User: The target is the UPF0178 protein PP_5221: MRVWIDADACPKAAKDLIVKFALKRKFEVVMVAGQAVAKPAFAIVRLIVVPSGMDAADDYIVEHAVPGELVICSDVPLADRLVKKGVAALDPRGREFDERNMGDRLAARNLFTELREQGQVGGGQAAYGEREKQAFANALDRIIARLSKG

The starting nanobody, numbered sequentially along its chain, is: DVQLVESGGGLVHPGGSLRLSCAASGRTSGLIAFGWFRQAPGKDREFVAAIILIDGDTYYADSVQGRFTISRDNDKNSVYLQMNSLKPEDTAVYYCAAFLADRSTGTGGVITYWGRGTQVTVSS

Predicted complex (target, then binder):
């Protein structure tokens, strides 16, 4: 069982938690990025650099991740592609994507994007604090346990 | 088809408060968000506030941030707008909007339903 990280979009705190779980639960971590980034110096952590284009890392993840594996990503279109091929997807805020909610999540994201582009919504990213970290850790623990039994 | 009924509008002095309510009924499968919009005479309809139902996130126009609060009743398809510290510039017809996922395409399309509106007047 492997866990994939869209490294360009994943907070450091979330990456640290994934590595901690990997050392404890004994699973491989594959970081995919569009350019070289620092990676933890552990044998179970690999870095794959896919430098050819804006969505090349996403395409790589979708091509190589298989059912029974997990992808950590925040990009709703990427998550939709993964869920459609039976790959588990989890955002760094602890919200698991699944086929039942994917259409609704995509619609909500498109609505918010449209409102923001019209200049109607003030917007920064919400902070990534202890509450978000704990929610992610709880979801990661639950999903890893589920996937390890299958 | 979704029907939206607003209530709670009225006349209030500057600095006062009002609470708007909106009840959604009909075919609400796919409901992903509620919003409040407003339109003053001679102006375009403008965004006021929204709440995303799947995660409870709220968004506000800059002109109302800190004064207005959007909320929902989890057991009912109802949304509220608590309006505090009202100003004459808040005078408008306020419209409830319901946003539904357009599941027919699978592309994240959104269908919007609008209420009839409720008048809010802030005057001395």
């Amino acid at each position: 069982m492997r866990v994939w990280i869209d490294a360009d979009a994943c907070p450091k705190a979330a990456k640290d938690l994934i590595v901690k779980f990997a050392l404890k639960r004994k699973f491989e971590v594959v970081m995919v990025a569009g350019q070289a980034v620092a990676k933890p110096a552990f044998a179970i952590v690999r870095l794959i650099v896919v430098p050819s284009g804006m969505d090349a890392a996403d395409d790589y993840i979708v091509e190589h991740a298989v059912p029974g594996e997990l992808v950590i990503c925040s990009d709703v279109p990427l998550a939709d592609r993964l869920v459609k091929k039976g790959v588990a997807a989890l955002d760094p805020r602890g919200r698991e994507f699944d086929e039942r909610n994917m259409g609704d999540r995509l619609a909500a994201r498109n609505l918010f994007t449209e409102l923001r582009e019209q200049g109607q919504v003030g917007g920064g990213q919400a902070a990534y604090g202890e509450r978000e970290k704990q929610a992610f850790a709880n979801a990661l623990d639950r999903i890893i346990a589920r996937l390890s039994k299958g | 088809d979704v029907q939206l009924v607003e209530s709670g509008g009225g006349l209030v002095h500057p600095g006062g408060s009002l609470r708007l309510s909106c009840a959604a009924s009909g075919r609400t499968s796919g409901l992903i968000a509620f919003g409040w919009f407003r339109q003053a005479p001679g102006k375009d309809r403008e965004f006021v506030a929204a709440i995303i139902l799947i995660d409870g996130d709220t968004y506000y126009a800059d002109s109302v941030q800190g004064r207005f609060t959007i909320s929902r009743d989890n057991d009912k398809n109802s949304v509220y707008l608590q309006m505090n510290s009202l100003k004459p510039e808040d005078t408008a017809v306020y419209y409830c909007a319901a946003f539904l996922a357009d599941r027919s395409t699978g592309t994240g399309g959104v269908i919007t339903y609008w209420g009839r509106g409720t008048q809010v007047t802030v005057s001395s």

Advisor: All structures and binding changes here are computed predictions, and none is confirmed by measurement.

User: The first trial makes F99L, R103Q and T107E in CDR3. Is this variant predicted to bind weaker than the starting design, or stronger?

Advisor: Much weaker, most likely. Originally, F99 packs against target L111, R103 forms a salt bridge with target D104, and T107 has a backbone hydrogen bond to target N110. The variant has no reliable pose, so losing aromatic bulk and positive charge is only a possible explanation. The starting design remains the incumbent.

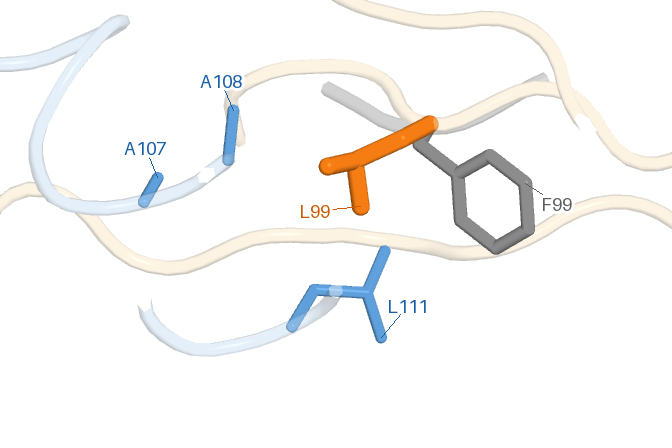
F99L near target A107, A108 and L111, with the old side chain gray, the new one orange and target residues blue. In every panel, a dashed line is a polar contact in that particular model; the text goes by what most predictions agree on, which may be fewer bonds.

User: Is a variant with G30Q and I32L in CDR1 and G106A in CDR3 expected to bind less well than the incumbent?

Advisor: Yes, less well, by prediction. The incumbent's I32 rests on target helix residues D104, A107 and A108, while the glycines only graze the target. Leucine's different branching may fit poorly, but no dependable pose emerges to show it. All three are dropped.

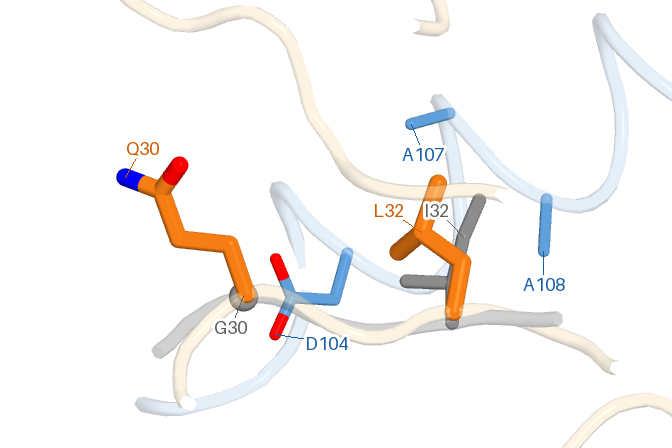
I32L and G30Q with target D104, A107 and A108.

User: Do D57Y and Y59V in CDR2, with G106R in CDR3, improve the computed affinity?

Advisor: Yes, predicted affinity is better. D57 hardly reaches target R95, whereas Y57 packs on target F112, G124 and Q125 in a shifted pose. The smaller V59 keeps target F112 and trades V121 for L115 and G119. R106 adds a salt bridge to target D80 and lies against K84 and M102. Both the aromatic packing and the charge pairing plausibly help. This becomes the incumbent.

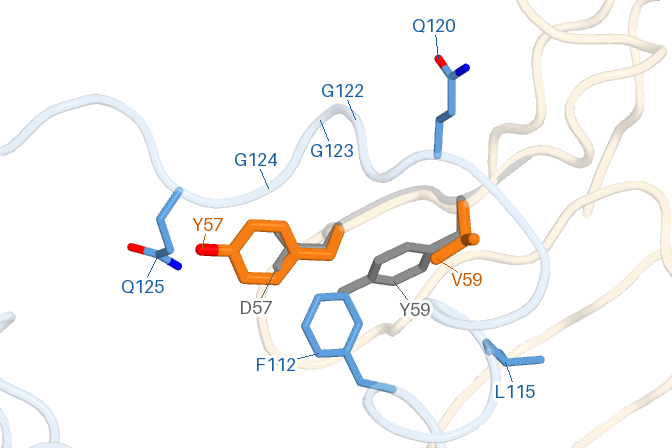
Y59V and D57Y near target F112, L115 and Q125, with the old binder laid onto the new pose.

User: Where does a variant with I32V, Y57D and V59Y land relative to the incumbent?

Advisor: Below it, in the predictions. The shorter V32 keeps target D104 but loses A107 and A108. D57 gives up the tyrosine's packing, and Y59 returns to target F112 and V121. Reduced hydrophobic contact may explain the decline, and the incumbent stays.

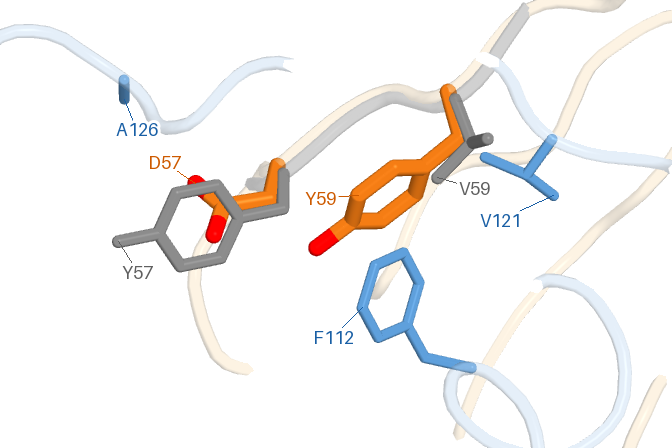
V59Y and Y57D with target F112, V121 and A126, the old binder laid onto the new pose.

User: Would L31R and A33G in CDR1, plus R103N, make the predicted binding weaker or stronger?

Advisor: Stronger, most likely. N103 replaces the salt bridge to target D104 with a hydrogen bond and packs on target G103, so a compact polar group seems to suit this helix surface. Neither R31 nor G33 makes steady contact, though binder I32 gains target L111 and binder D55 gains a salt bridge to target R95. The credit cannot be divided, and all three carry forward.

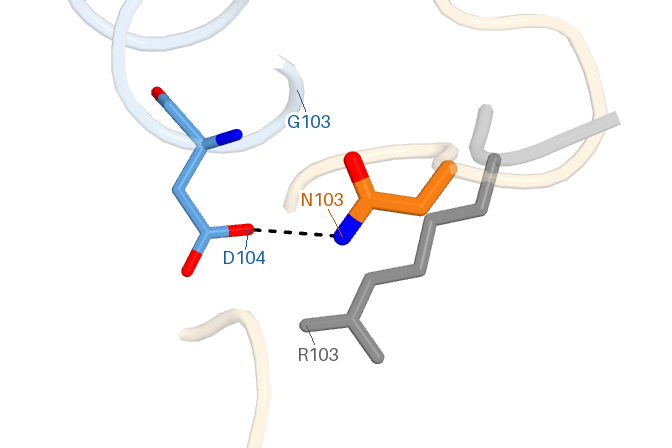
R103N beside target G103 and D104.

User: Is a variant with G56S and Y57G in CDR2, plus R106K, predicted to bind less well?

Advisor: Yes, far less well, as modelled. Position 56 has no steady contact either way, but G57 loses the ring that covers target F112 and Q125. R106 pairs with both target D80 and E99, while K106 merely brushes target L106. Lysine keeps the charge, so arginine's reach and broad guanidinium group may matter. The incumbent stands.

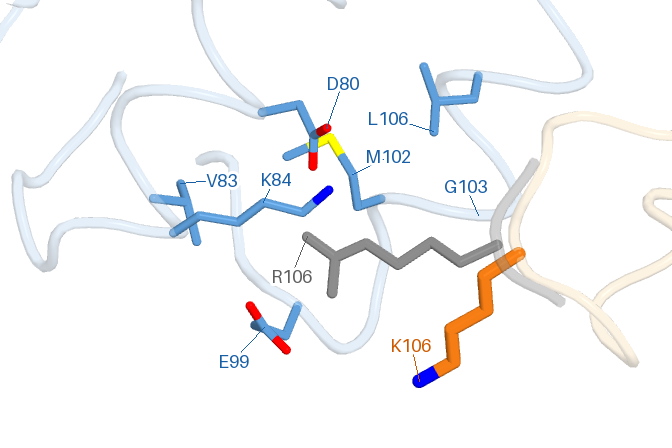
R106K near target D80, K84, E99, M102 and L106.

User: Do I54P in CDR2 and G108R in CDR3 give better predicted affinity?

Advisor: No, computed affinity is poorer. Proline, which has no backbone NH, still touches target R95 but loses I54's backbone hydrogen bond to it and the packing on target R105. R108 loses glycine's backbone hydrogen bond to target N110. Both changes may disturb loop geometry, and neither is kept.

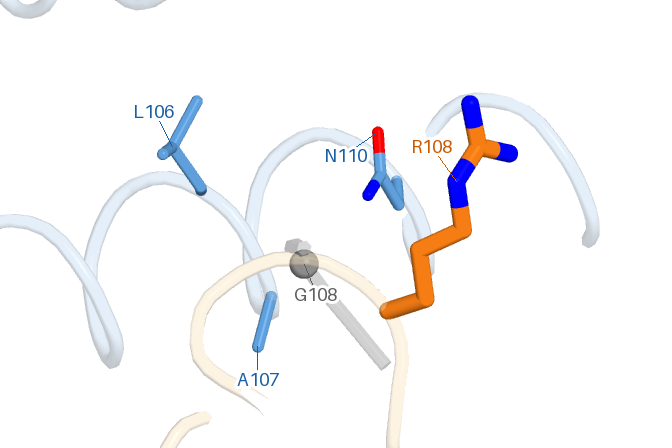
G108R with target L106, A107 and N110.

User: Where do I32N and V59W put the design?

Advisor: Far below the incumbent, by prediction, and without a trustworthy pose. N32 puts a polar amide where isoleucine meets target A107, A108 and L111. Tryptophan may be too bulky for valine's place against target F112 and L115. Both are discarded.

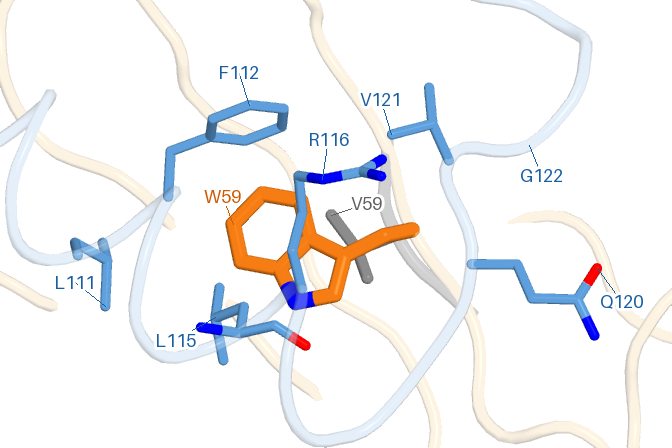
V59W near target F112, L115 and V121, with the variant laid onto the earlier design's pose.

User: Is a variant with F99Y and G109N, both in CDR3, expected to bind weaker or stronger?

Advisor: Stronger, most likely, though the local contacts do not explain it. Y99 packs on target L111 as phenylalanine does, and N109 only skims target A107, like glycine. Elsewhere, binder I52 gains target L115, Y57 gains target V121, and G56 forms a backbone hydrogen bond with target G124, while V59 loses target F112 and Q120. This is the new incumbent.

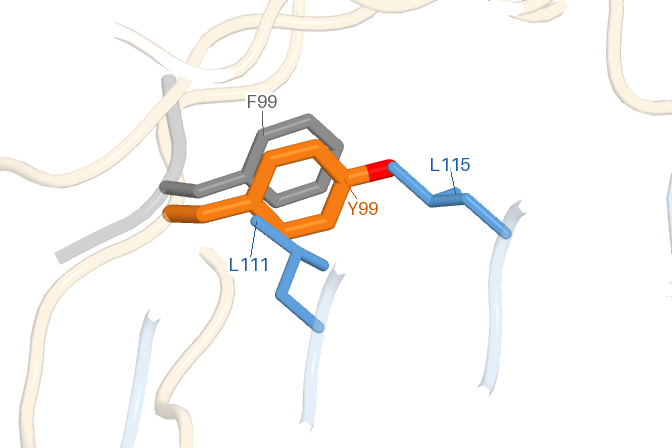
F99Y with target L111 and L115.

User: Is a variant with V59T, T107I and G108V predicted to bind less well?

Advisor: Yes, it is expected to bind far less well. Threonine brings a hydroxyl to V59's contact with target L115. T107 has little contact to lose, but branched valine may disfavor the backbone shape that lets G108 bond to target N110. With no credible pose, these remain inferences. The incumbent holds.

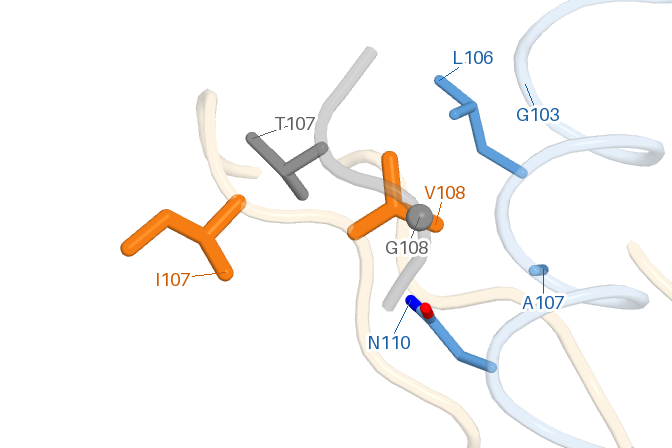
G108V and T107I near target L106, A107 and N110.

User: Do G33R, I52Y in CDR2 and N103R improve the modelled affinity?

Advisor: No, predicted affinity is much poorer, and the pose is uncertain. The incumbent's I52 fits against target L111, F112 and L115, with G33 just touching L111. Tyrosine and arginine may overcrowd that hydrophobic patch, while R103 replaces the asparagine bonded to target D104. None is retained.

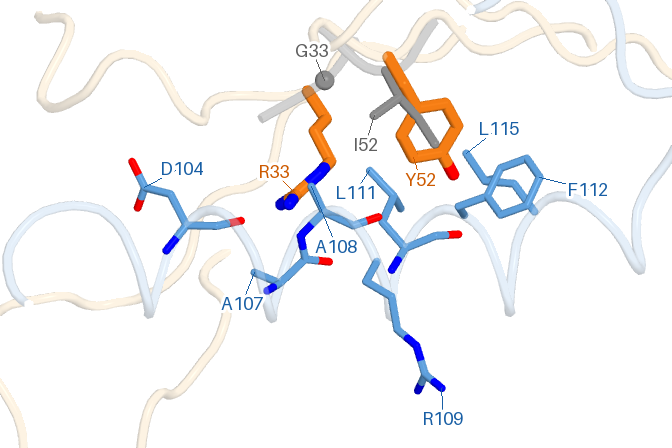
I52Y and G33R near target L111, F112 and L115, with the variant laid onto the earlier design's pose.

User: Where does the combination of I32W, G56L and Y57R land?

Advisor: Far below the incumbent, as computed. W32 touches the same target residues as isoleucine, but the pose shifts. L56 loses the backbone bond to target G124, and R57 trades the tyrosine's packing for a position near target R95, where like charges probably repel. The incumbent is unchanged.

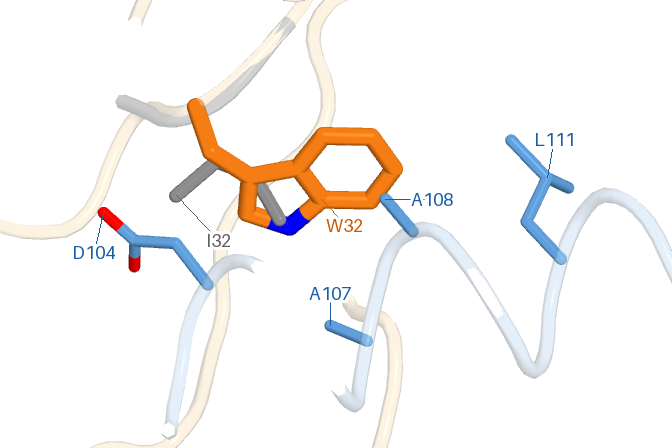
I32W with target D104, A107, A108 and L111, the old binder laid onto the new pose.

User: Is a variant with G30S, Y57D and N103R predicted to bind weaker or stronger?

Advisor: Weaker, most likely. S30, like glycine, only grazes target D104. D57 keeps target F112 but loses V121, G124 and Q125. R103 restores the salt bridge to target D104 and gives up G103, which apparently does not offset the lost packing. These are dropped.

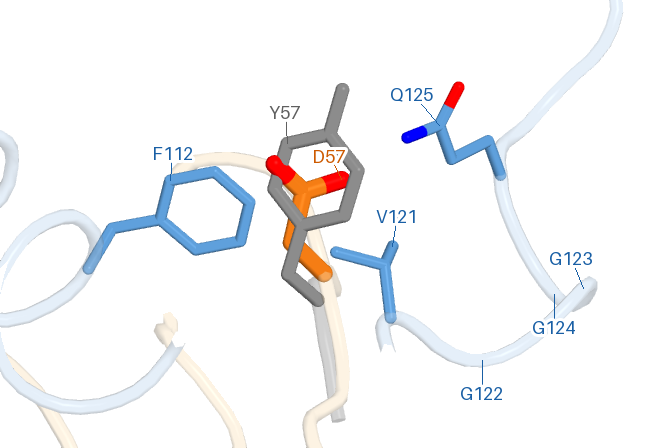
Y57D near target F112, V121, G124 and Q125.

User: Is a variant with N103R and R106G expected to bind less well?

Advisor: Yes, far less well, the predictions say. R103 again pairs with target D104, but G106 loses the salt bridges to target D80 and E99 and the packing on M102. The previous trial also carries N103R and falls less, which points toward R106 without isolating it. The incumbent stays.

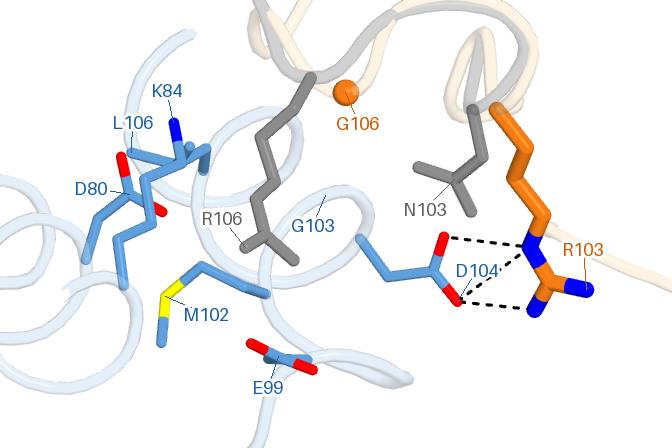
R106G and N103R with target D80, E99, M102 and D104.

User: Do D55N in CDR2 and G108R give better computed affinity?

Advisor: No, much poorer modelled affinity. Neutral asparagine cannot keep D55's salt bridge to target R95, and arginine again replaces the glycine bonded to target N110. No convincing pose appears, so the blame cannot be assigned. Neither carries forward.

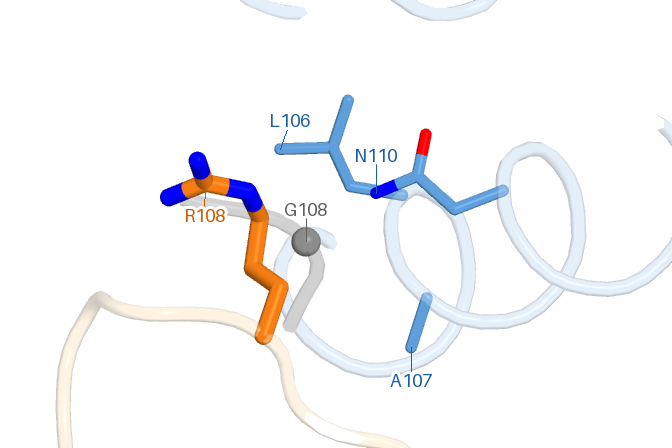
G108R beside target L106, A107 and N110.

User: Where does a variant with T58I in CDR2, V59Y and N103R land?

Advisor: Below the incumbent, by prediction. T58 bonds to the backbone of target G122 through both its own backbone and its hydroxyl, and I58 loses both links. Y59 trades target L115 and G119 for F112 and V121, and R103 pairs with target D104. A looser hold on the target's strand may be the cost. The incumbent remains.

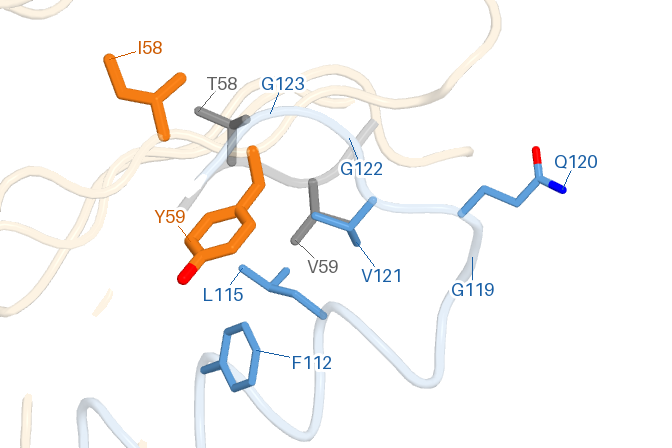
V59Y and T58I near target F112, L115, V121 and G122.

User: Is a variant with G30Q, Y57D and T58Y expected to bind weaker or stronger?

Advisor: Weaker, most likely. Q30 makes little contact. D57 keeps target F112 and Q125 and bonds to the backbone of A126, but loses V121 and G124. Y58 moves its backbone bond from target G122 to G124, displacing binder G56 as that residue's partner. The altered pairing may fit less well, and the variant is dropped.

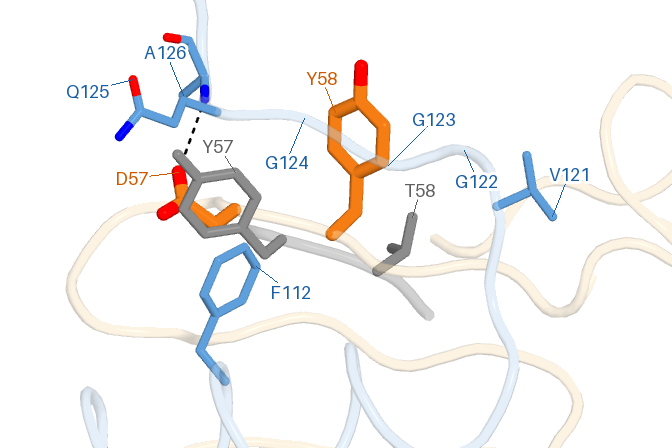
Y57D and T58Y with target F112, G122, G124, Q125 and A126.

User: Which design is best overall, and what does this target want?

Advisor: The best carries L31R, A33G, D57Y, Y59V, F99Y, R103N, G106R and G109N. It is predicted to bind far better than the start, with moderate confidence in its interface: DVQLVESGGGLVHPGGSLRLSCAASGRTSGRIGFGWFRQAPGKDREFVAAIILIDGYTVYADSVQGRFTISRDNDKNSVYLQMNSLKPEDTAVYYCAAYLADNSTRTGNVITYWGRGTQVTVSS

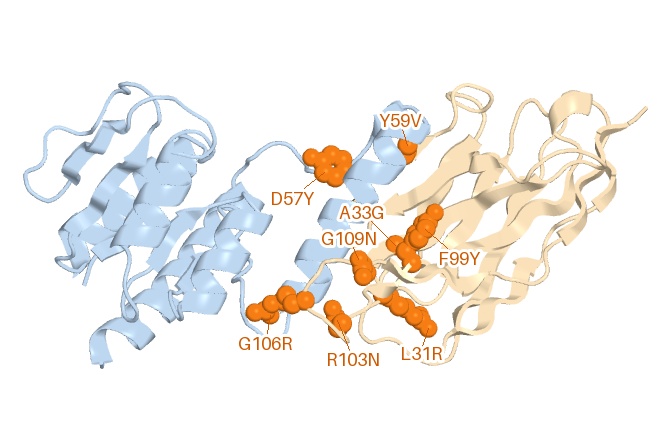
The final complex, target pale blue and binder pale orange, with side chains that differ from the start as orange spheres.

The predictions favor covering the target's helical face at A107, A108, L111, F112 and L115 with medium-sized hydrophobic side chains at binder I32, I52 and V59, and aromatic rings at Y57 and Y99. Binder G56 and T58 pair with the backbone of target G124 and G122. Around that core, they favor arginine at binder 106 for target D80 and E99, aspartate at 55 for target R95, asparagine at 103 for target D104, and glycine at 108 for target N110.

They disfavor bulky replacements at binder 32, 52 and 59, polar ones at 32 and 59, losing the ring at 57, replacing R106 even with lysine, and changes that break backbone bonds at 54, 56, 58 or 108. Every trial combines substitutions, so each preference for a single position is an inference.